Target: Retrotransposon Gag-like protein 8, from Laurasiatheria (possibly one domain of it)

Target sequence: MDGRVQLIKALLALPIRPQTRRWRNPIPFPETFDGDTDRLPEFIVQTGAYMLVDENLFTNDALKVTFLITRMTGPALQWVIPYIRKQSPLLNDYRGFLAEMKRVFGWVEDEDF

Starting binder: PEDPDVRFYRNEEARLKAQEEEVRASGADDEDTRRYLRKLRRERRQYRRLRRIKQEELAEEAQ

Modelled complex:
Amino acid sequence: MDGRVQLIKALLALPIRPQTRRWRNPIPFPETFDGDTDRLPEFIVQTGAYMLVDENLFTNDALKVTFLITRMTGPALQWVIPYIRKQSPLLNDYRGFLAEMKRVFGWVEDEDF
Amino acid sequence: PEDPDVRFYRNEEARLKAQEEEVRASGADDEDTRRYLRKLRRERRQYRRLRRIKQEELAEEAQ
């Protein structure tokens, strides 16, 4: 056990980088979101984790919100289109955009049909 | 004069309802068909939710 720890520490101290030509995000590319309430928590976690690991790309809220929008399809995409058309301030407010998504898609269905 | 976003959501609700009716009229009753019907119904409910939210926003703006 202690030998494995010392080996790991020694490898980390070496000035060697992994044999890859380019760094790749180890978090899987997030799946799309069509507005299904049951999938909203997973969407938030998957997109959040992906962006957290790639700090050099996601440097401001506009980039983060744009990334979320690229992952939207169906009713979710149709919901966001008016915000884009009107240049909503939420497009530059990642936490505010998430809060609005939770308000719109985070509800529990009623029997009302 | 209906708001264009409300009209769009209403039209999508109607389109999805018509698709549900066509699938039911086909008589198919396998698992893939039932799964597809559930997807259509979920999508129609999502557009209904979007329509209601927009209508609430418009009502608040009118106050």
């Amino acid at each position: 056990m202690d030998g494995r720890v010392q080996l790991i520490k020694a490898l980390l101290a070496l000035p060697i980088r992994p044999q890859t030509r380019r760094w790749r995000n180890p978090i899987p590319f997030p799946e799309t979101f069509d507005g299904d309430t049951d999938r909203l928590p997973e969407f938030i976690v998957q997109t959040g984790a992906y962006m957290l690991v790639d700090e050099n790309l996601f440097t401001n809220d506009a980039l983060k919100v744009t990334f979320l929008i690229t992952r939207m399809t169906g009713p979710a995409l149709q919901w966001v289109i008016p915000y884009i058309r009107k240049q909503s301030p939420l497009l530059n407010d990642y936490r505010g955009f998430l809060a609005e998504m939770k308000r719109v898609f985070g509800w529990v269905e009623d029997e009302d049909f | 004069p209906e708001d264009p976003d409300v009209r769009f959501y209403r039209n999508e609700e109607a389109r999805l309802k018509a698709q549900e009716e066509e699938v039911r009229a086909s008589g198919a009753d396998d698992e893939d068909t039932r799964r597809y019907l559930r997807k259509l119904r979920r999508e129609r409910r999502q557009y209904r939710r979007l329509r209601r939210i927009k209508q609430e926003e418009l009502a608040e703006e009118a106050q």

All structures and binding effects here are computed estimates that only experiments could confirm.

## Round 1: position 50

With arginine in place of Leu50, the binder is predicted to bind much worse. Leu50, on the binder's second helix, rests on a hydrophobic patch formed by the target's Pro75, Trp79 and Phe105. Arginine loses Pro75 and Trp79 and hydrogen-bonds to the backbone of Val104 and Phe105 in a different pose. The patch probably accommodates a charge poorly.

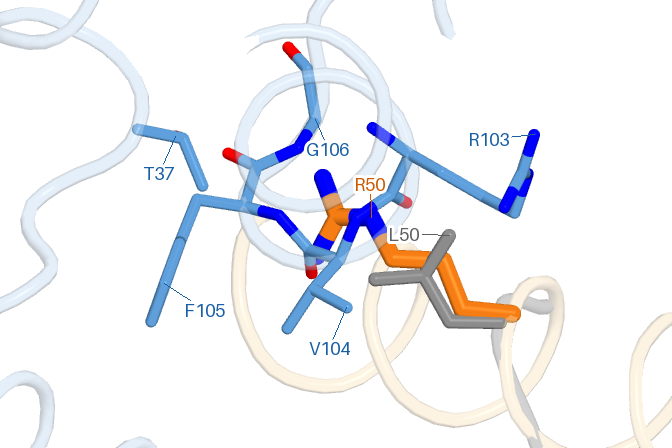
Arginine in place of Leu50 near target Val104 and Phe105, with the old binder laid onto the new pose (old side chain gray, new orange, target residues blue). In every panel, a dashed line is a polar contact in that particular model; the text follows the consensus of the predictions, so the two can differ.

## Round 2: position 49

Glutamate in place of Arg49 is flagged for a large predicted affinity loss. The binder's Arg49 donates hydrogen bonds to the backbone of target Arg103 and Val104, near the end of a helix, and lies against Trp107. Glutamate cannot donate these bonds and would likely repel the carbonyl oxygens there. No reliable bound structure emerges.

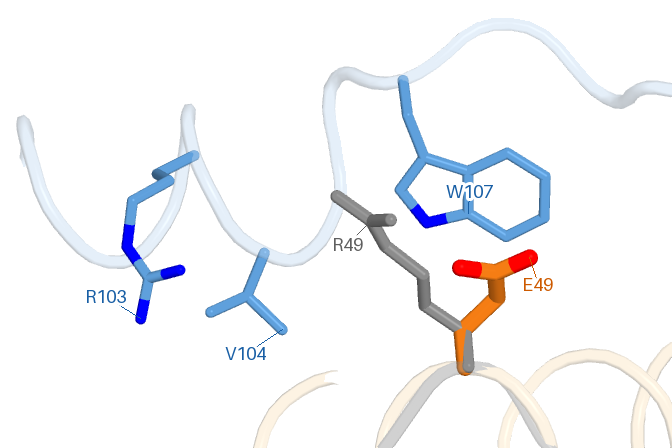
Glutamate in place of Arg49, laid onto the earlier pose beside target Arg103, Val104 and Trp107.

## Round 3: position 50

The variant with alanine in place of Leu50 is expected to lose much of its affinity. Its placement on the target becomes uncertain. A lone methyl group probably cannot cover the target's Pro75, Trp79 and Phe105 as leucine does, which suggests that size matters here as well as hydrophobicity.

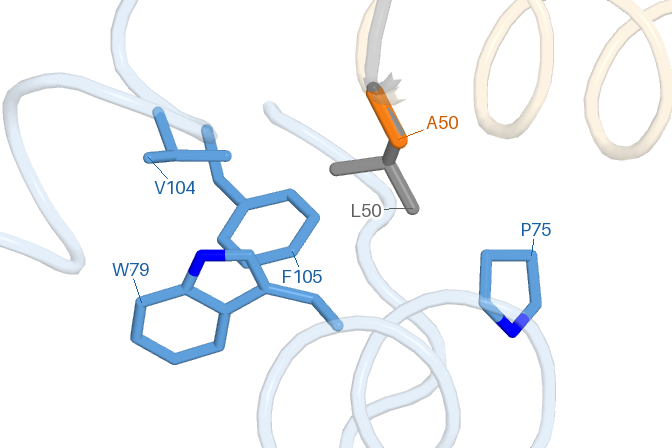
Alanine in place of Leu50, laid onto the earlier pose beside target Pro75, Trp79 and Phe105.

## Round 4: positions 50 and 53

The variant with isoleucine in place of Leu50 and valine in place of Ile53 is a keeper, predicted to bind better. Ile50 retains the target's Pro75, Trp79 and Phe105. Further along the helix, Ile53 sits against target Val104, whereas the shorter valine only grazes Arg103 and Val104. The contacts do not explain the gain, and neither mutation can be credited alone. Both enter the parent sequence, the best design so far.

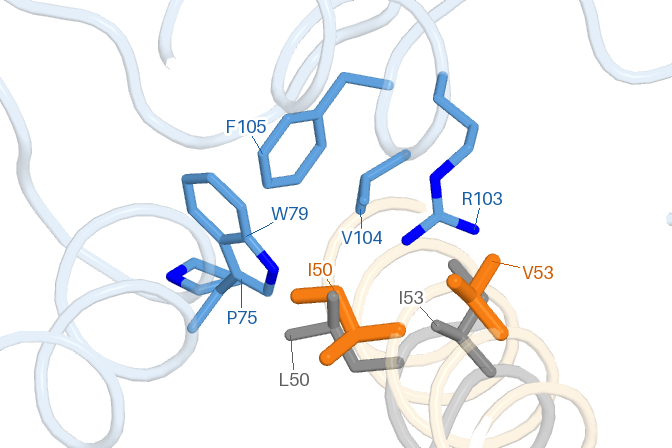
Isoleucine in place of Leu50 and valine in place of Ile53, with target Pro75, Trp79, Val104 and Phe105.

## Round 5: positions 50 and 52

Once methionine in place of Ile50 and glutamate in place of Arg52 are introduced, predicted binding weakens. Methionine touches the same target patch as isoleucine, and neither residue at 52 makes a lasting contact. The binder even gains contacts, Val53 against target Val104 and a salt bridge from Glu56 to target Arg103. Methionine's flexibility or the charge reversal could be responsible, but the contacts leave this open.

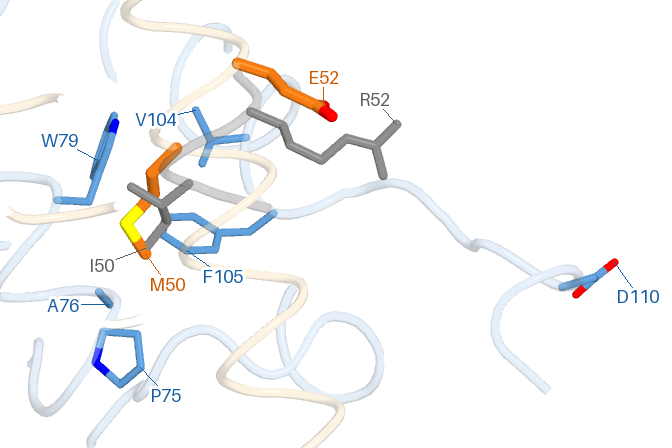
Methionine in place of Ile50 and glutamate in place of Arg52, with target Pro75, Trp79 and Phe105.

## Round 6: positions 8 and 46

The binding call for tyrosine in place of Phe8 with aspartate in place of Gln46 is a large predicted loss. On the binder's first helix, tyrosine keeps phenylalanine's contact with target Gln78 and adds a hydrogen bond to it. On the second, aspartate keeps glutamine's contacts with Gly35 and Pro75 but brings a negative charge close to the target's Asp34. Repulsion is a plausible cause, though the mutations are not tested separately.

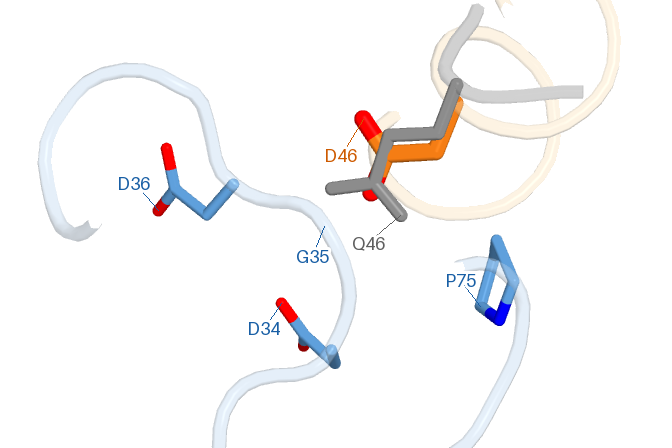
Aspartate in place of Gln46, with target Asp34, Gly35, Asp36 and Pro75.

## Round 7: position 9

If arginine is put in place of Tyr9, the binder is expected to bind worse. Tyr9, on the first helix, brushes the target's Gln78, Trp79 and Pro82, while arginine settles against Gln78 alone. The ring's light cover over Trp79 and Pro82 may be worth more than it appears.

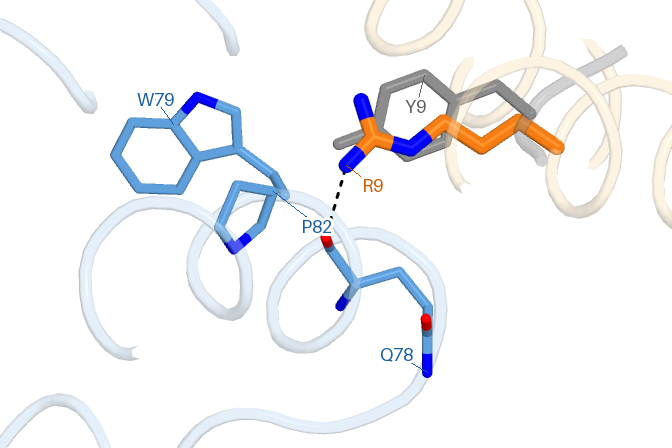
Arginine in place of Tyr9, with target Gln78, Trp79 and Pro82.

## Round 8: position 46

Serine in place of Gln46 is flagged for a predicted affinity gain. In the parent sequence, glutamine lies against the target's Gly35 and Pro75 without a hydrogen bond. Serine stays on Pro75 and bonds to the Gly35 backbone, while the binder's Val53 closes onto target Val104. A short, neutral polar side chain seems to fit well beside this acidic loop. Ser46 is carried forward.

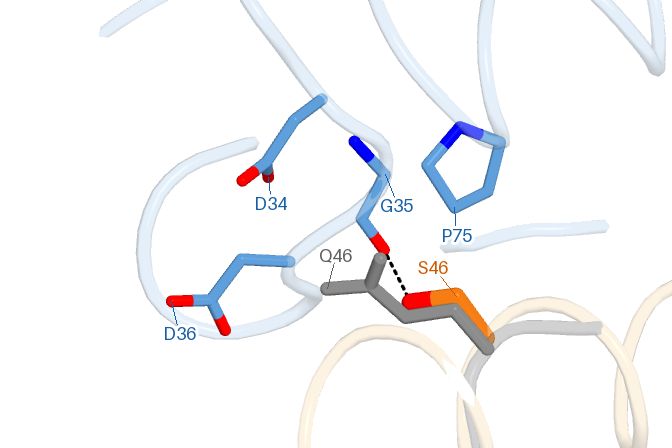
Serine in place of Gln46, with target Asp34, Gly35, Asp36 and Pro75.

## Round 9: position 46

The variant with asparagine in place of Ser46 is predicted to keep about the affinity of the parent sequence. It trades serine's bond to target Gly35 for hydrogen bonds to Asp34, backbone included, and touches Gly35 and Pro75. Meanwhile the binder's Arg42 loses its salt bridge to Asp36, and its Arg49 loses contact with Val104. These changes may cancel out, and serine stays.

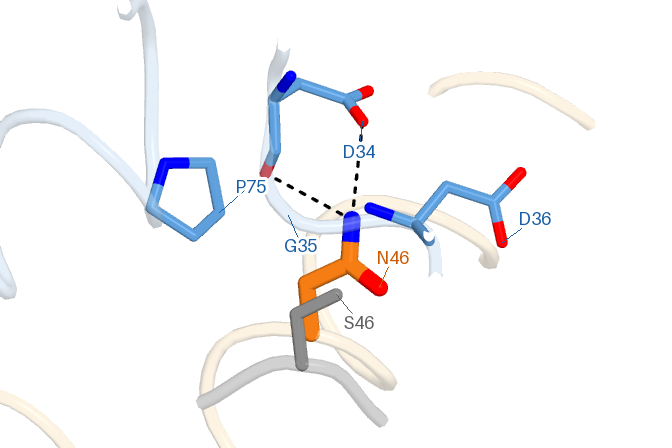
Asparagine in place of Ser46, with target Asp34, Gly35, Asp36 and Pro75.

## Round 10: position 50

The variant with tyrosine in place of Ile50 is one to drop, with far weaker predicted binding. It finds no dependable pose. The ring and its hydroxyl are probably too bulky for the space isoleucine fills among the target's Pro75, Trp79 and Phe105. Together with the alanine result, this points to a narrow size range.

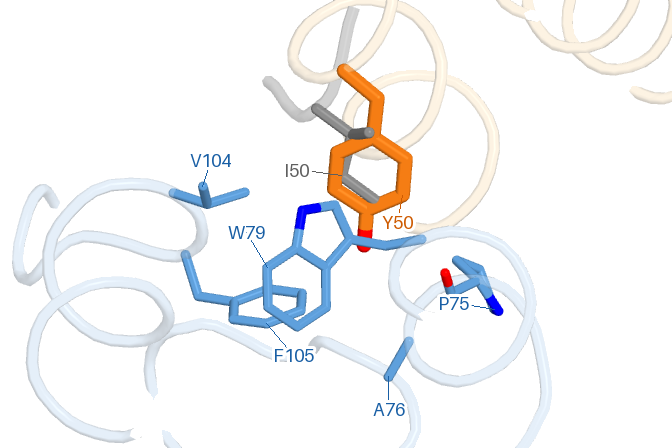
Tyrosine in place of Ile50, with target Pro75, Trp79 and Phe105.

## Round 11: position 49

Once lysine is put in place of Arg49, predicted binding is neither tighter nor weaker. In the parent sequence, arginine bonds to the backbone of target Val104 and Trp107 and forms a salt bridge with Glu109. Lysine bonds to Thr37 and the Trp107 backbone, while the binder's Arg48 picks up Glu109 and its Val53 touches Trp107. A long, positive hydrogen-bond donor seems to matter more than its exact partners. Arginine is retained.

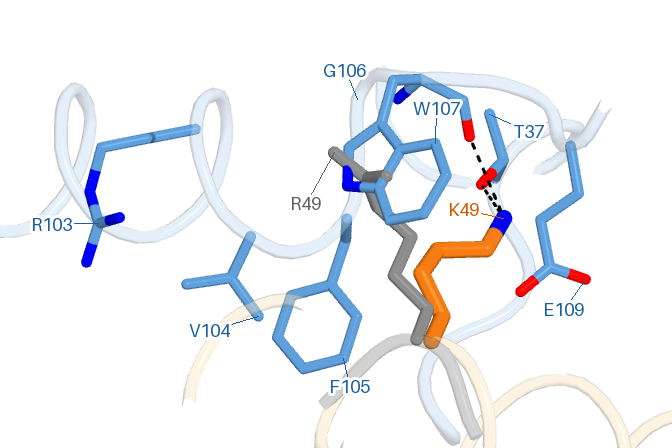
Lysine in place of Arg49, with target Thr37, Val104, Trp107 and Glu109.

## Round 12: positions 42 and 57

The binding call for methionine in place of Arg42 with aspartate in place of Glu57 is a predicted gain. Methionine gives up arginine's salt bridge to target Asp36 but lies against both Asp34 and Asp36. Toward the other end of the second helix, aspartate keeps glutamate's salt bridge to target Arg103 and remains near the like-charged Glu100. The bridge to Asp36 appears dispensable, although the gain cannot be assigned to either mutation. Both join the parent sequence.

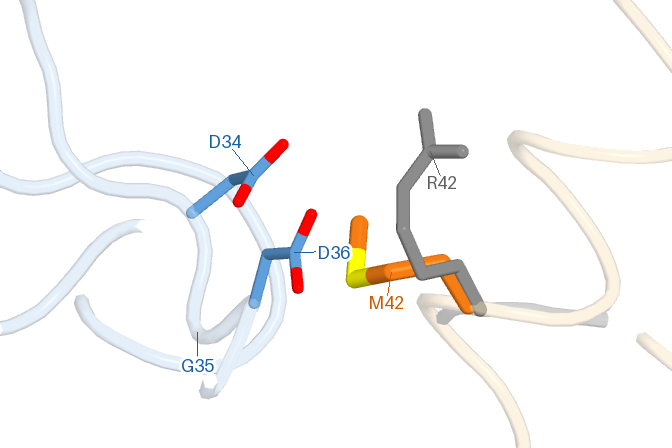
Methionine in place of Arg42, with target Asp34, Gly35 and Asp36.

## Round 13: positions 8 and 42

With methionine in place of Phe8 and tryptophan in place of Met42, the binder is predicted to bind much worse. Position 8 moves from target Gln78 to Pro82, tryptophan extends the contacts at 42 to Gly35 and Pro75, and the binder's Tyr9 engages Trp79. However, Ser46 loses its bond to target Gly35 and Arg49 its packing against Val104. Either mutation may shift the binder enough to loosen these anchors.

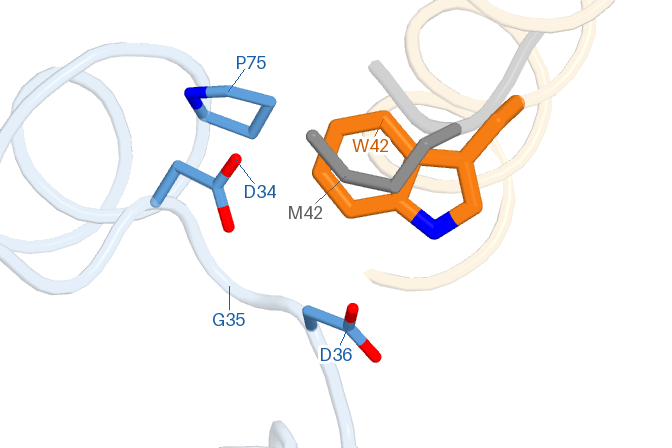
Tryptophan in place of Met42, with target Asp34, Gly35, Asp36 and Pro75.

## Round 14: positions 9 and 49

Methionine in place of Tyr9 with glutamine in place of Arg49 is flagged for a large predicted affinity loss. No trustworthy complex is obtained. The pair removes the ring that skims target Gln78, Trp79 and Pro82, along with the arginine that bonds to the Val104 backbone and rests on Val104 and Phe105. Glutamine can donate hydrogen bonds but is shorter and uncharged, which may explain part of the loss.

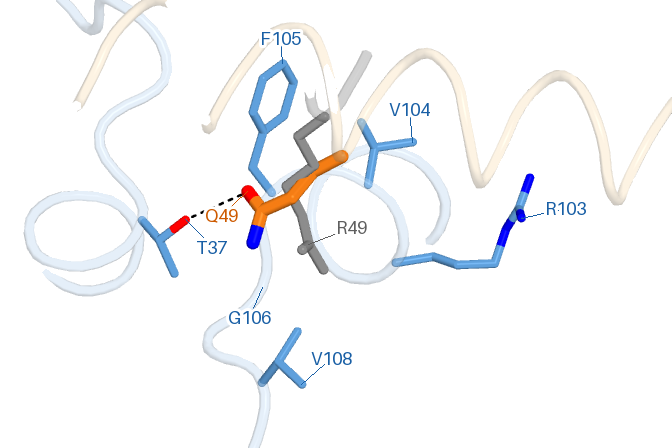
Glutamine in place of Arg49, with target Arg103, Val104 and Phe105.

## Round 15: positions 47 and 49

The variant with leucine in place of Tyr47 and tyrosine in place of Arg49 is expected to lose much of its affinity. Its pose is also unresolved. Tyr47, on the second helix, lays its ring against the target's Pro75 and Gln78. Leucine lacks that flat face, and tyrosine at 49 offers no positive charge to the Val104 backbone, so either could contribute.

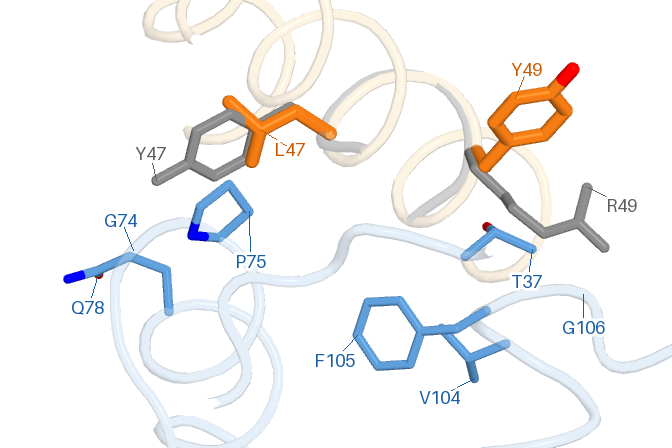
Leucine in place of Tyr47 and tyrosine in place of Arg49, laid onto the earlier pose beside target Pro75, Gln78 and Val104.

## Round 16: positions 42 and 47

The variant with tyrosine in place of Met42 and phenylalanine in place of Tyr47 is one to drop, predicted to bind far worse. Tyr42 makes no persistent contact where methionine touches target Asp34 and Asp36. Phe47 still covers Pro75 and Gln78. The visible loss is at 42, but a cost from removing the hydroxyl at 47 cannot be excluded.

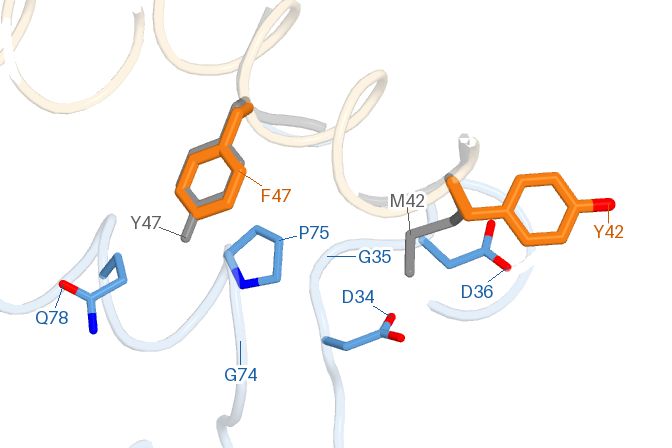
Tyrosine in place of Met42 and phenylalanine in place of Tyr47, with target Asp34, Asp36, Pro75 and Gln78.

## Round 17: positions 46 and 47

Once valine in place of Ser46 and tryptophan in place of Tyr47 are introduced, predicted binding becomes much weaker. Valine adds contact with target Phe105, but without a hydroxyl it loses the bond to Gly35. Tryptophan remains on Pro75 and Gln78. Elsewhere, the binder's Asp5 loses a salt bridge to target Lys86 and its Met42 leaves Asp34, suggesting that the binder sits less snugly.

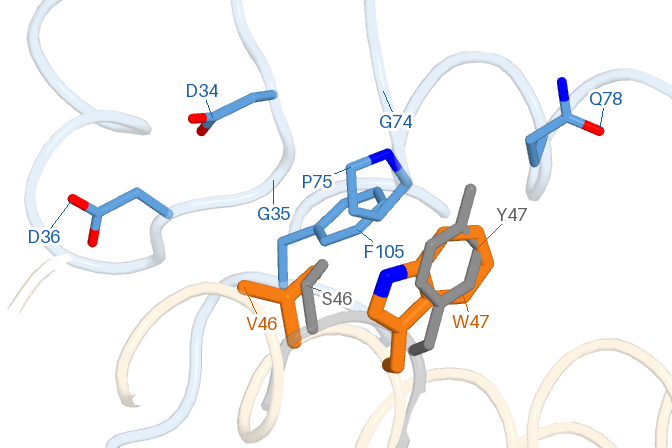
Valine in place of Ser46 and tryptophan in place of Tyr47, with target Gly35, Pro75, Gln78 and Phe105.

## Round 18: position 47

The binding call for tryptophan in place of Tyr47 alone is a predicted loss. The larger ring adds target Gly74 to Pro75 and Gln78, but the binder's Asp5 loses Pro82 and Lys86, and its Met42 again loses Asp34. The extra bulk may nudge both helices away. The loss is smaller than in round 17, implying that valine at 46 has its own cost there.

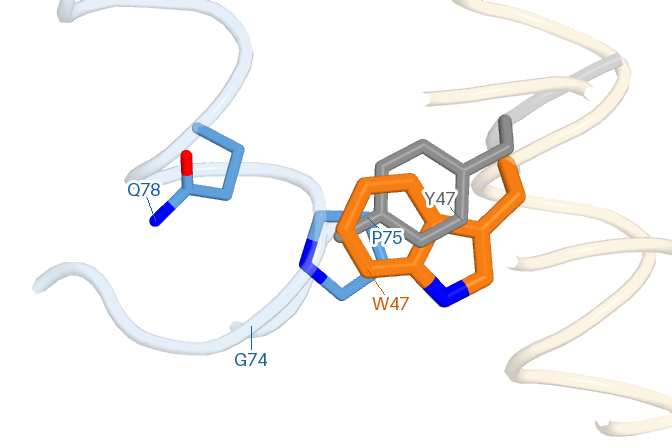
Tryptophan in place of Tyr47, with target Gly74, Pro75 and Gln78.

## Round 19: position 49

If threonine is put in place of Arg49, the binder is expected to bind much worse. Threonine only just reaches target Val104, losing arginine's backbone bond there and its contact with Phe105. The salt bridge from binder Asp5 to target Lys86 also disappears. Polarity without length and positive charge appears insufficient.

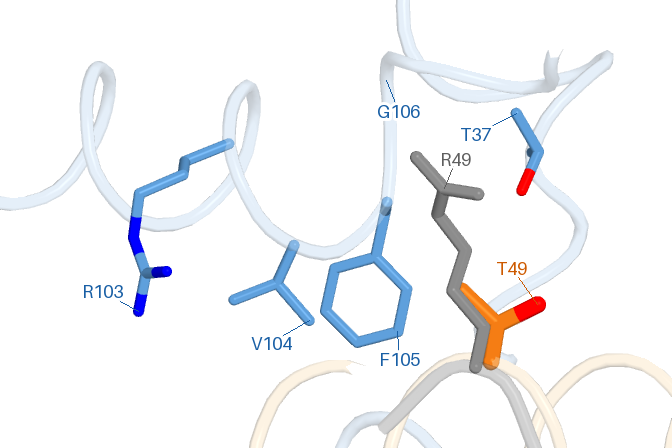
Threonine in place of Arg49, with target Arg103, Val104 and Phe105.

## What the predictions favor

The best design dates from round 12 and carries Met42, Ser46, Ile50, Val53 and Asp57. It is predicted to bind far better than the starting binder, with a confidently modelled interface.

Final binder: PEDPDVRFYRNEEARLKAQEEEVRASGADDEDTRRYLRKLRMERRSYRRIRRVKQEDLAEEAQ

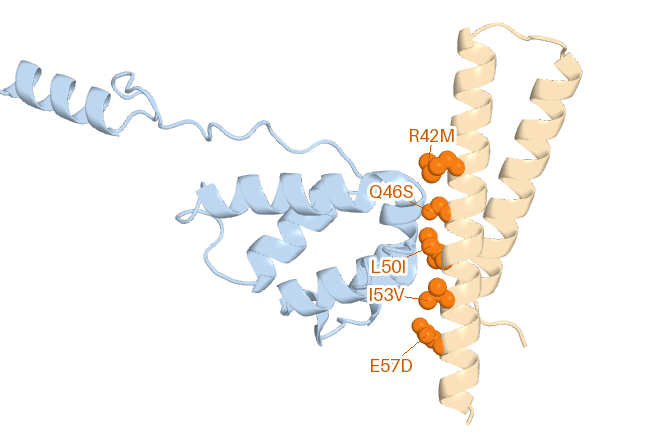
The whole final complex, with the target pale blue, the binder pale orange and side chains that differ from the start as orange spheres.

The binder's second helix carries most of the interface. At position 50, the predictions favor a medium, branched hydrophobic side chain, isoleucine or leucine, on the target's Pro75, Trp79 and Phe105. Position 49 calls for arginine or lysine to reach the target backbone around Val104 to Trp107. Position 46 suits serine or asparagine, short and neutral, bonding to the loop at Asp34 and Gly35. Tyrosine remains the preferred residue at 47, against Pro75 and Gln78.

Around this core, binder Met42 lies on target Asp34 and Asp36, Val53 on Val104, and Asp57 pairs with Arg103, though each is supported only as part of a double mutation. On the first helix, the favored design keeps Phe8 and Tyr9 near target Gln78, and Asp5 bridging to Arg85 and Lys86.

The predictions argue against alanine, arginine or tyrosine at 50, glutamate or threonine at 49, tryptophan at 47 and arginine at 9. Paired mutations also cast doubt on aspartate or valine at 46 and aromatic rings at 42. Extra contacts from a bulkier residue are a poor trade in these models when the existing anchors loosen.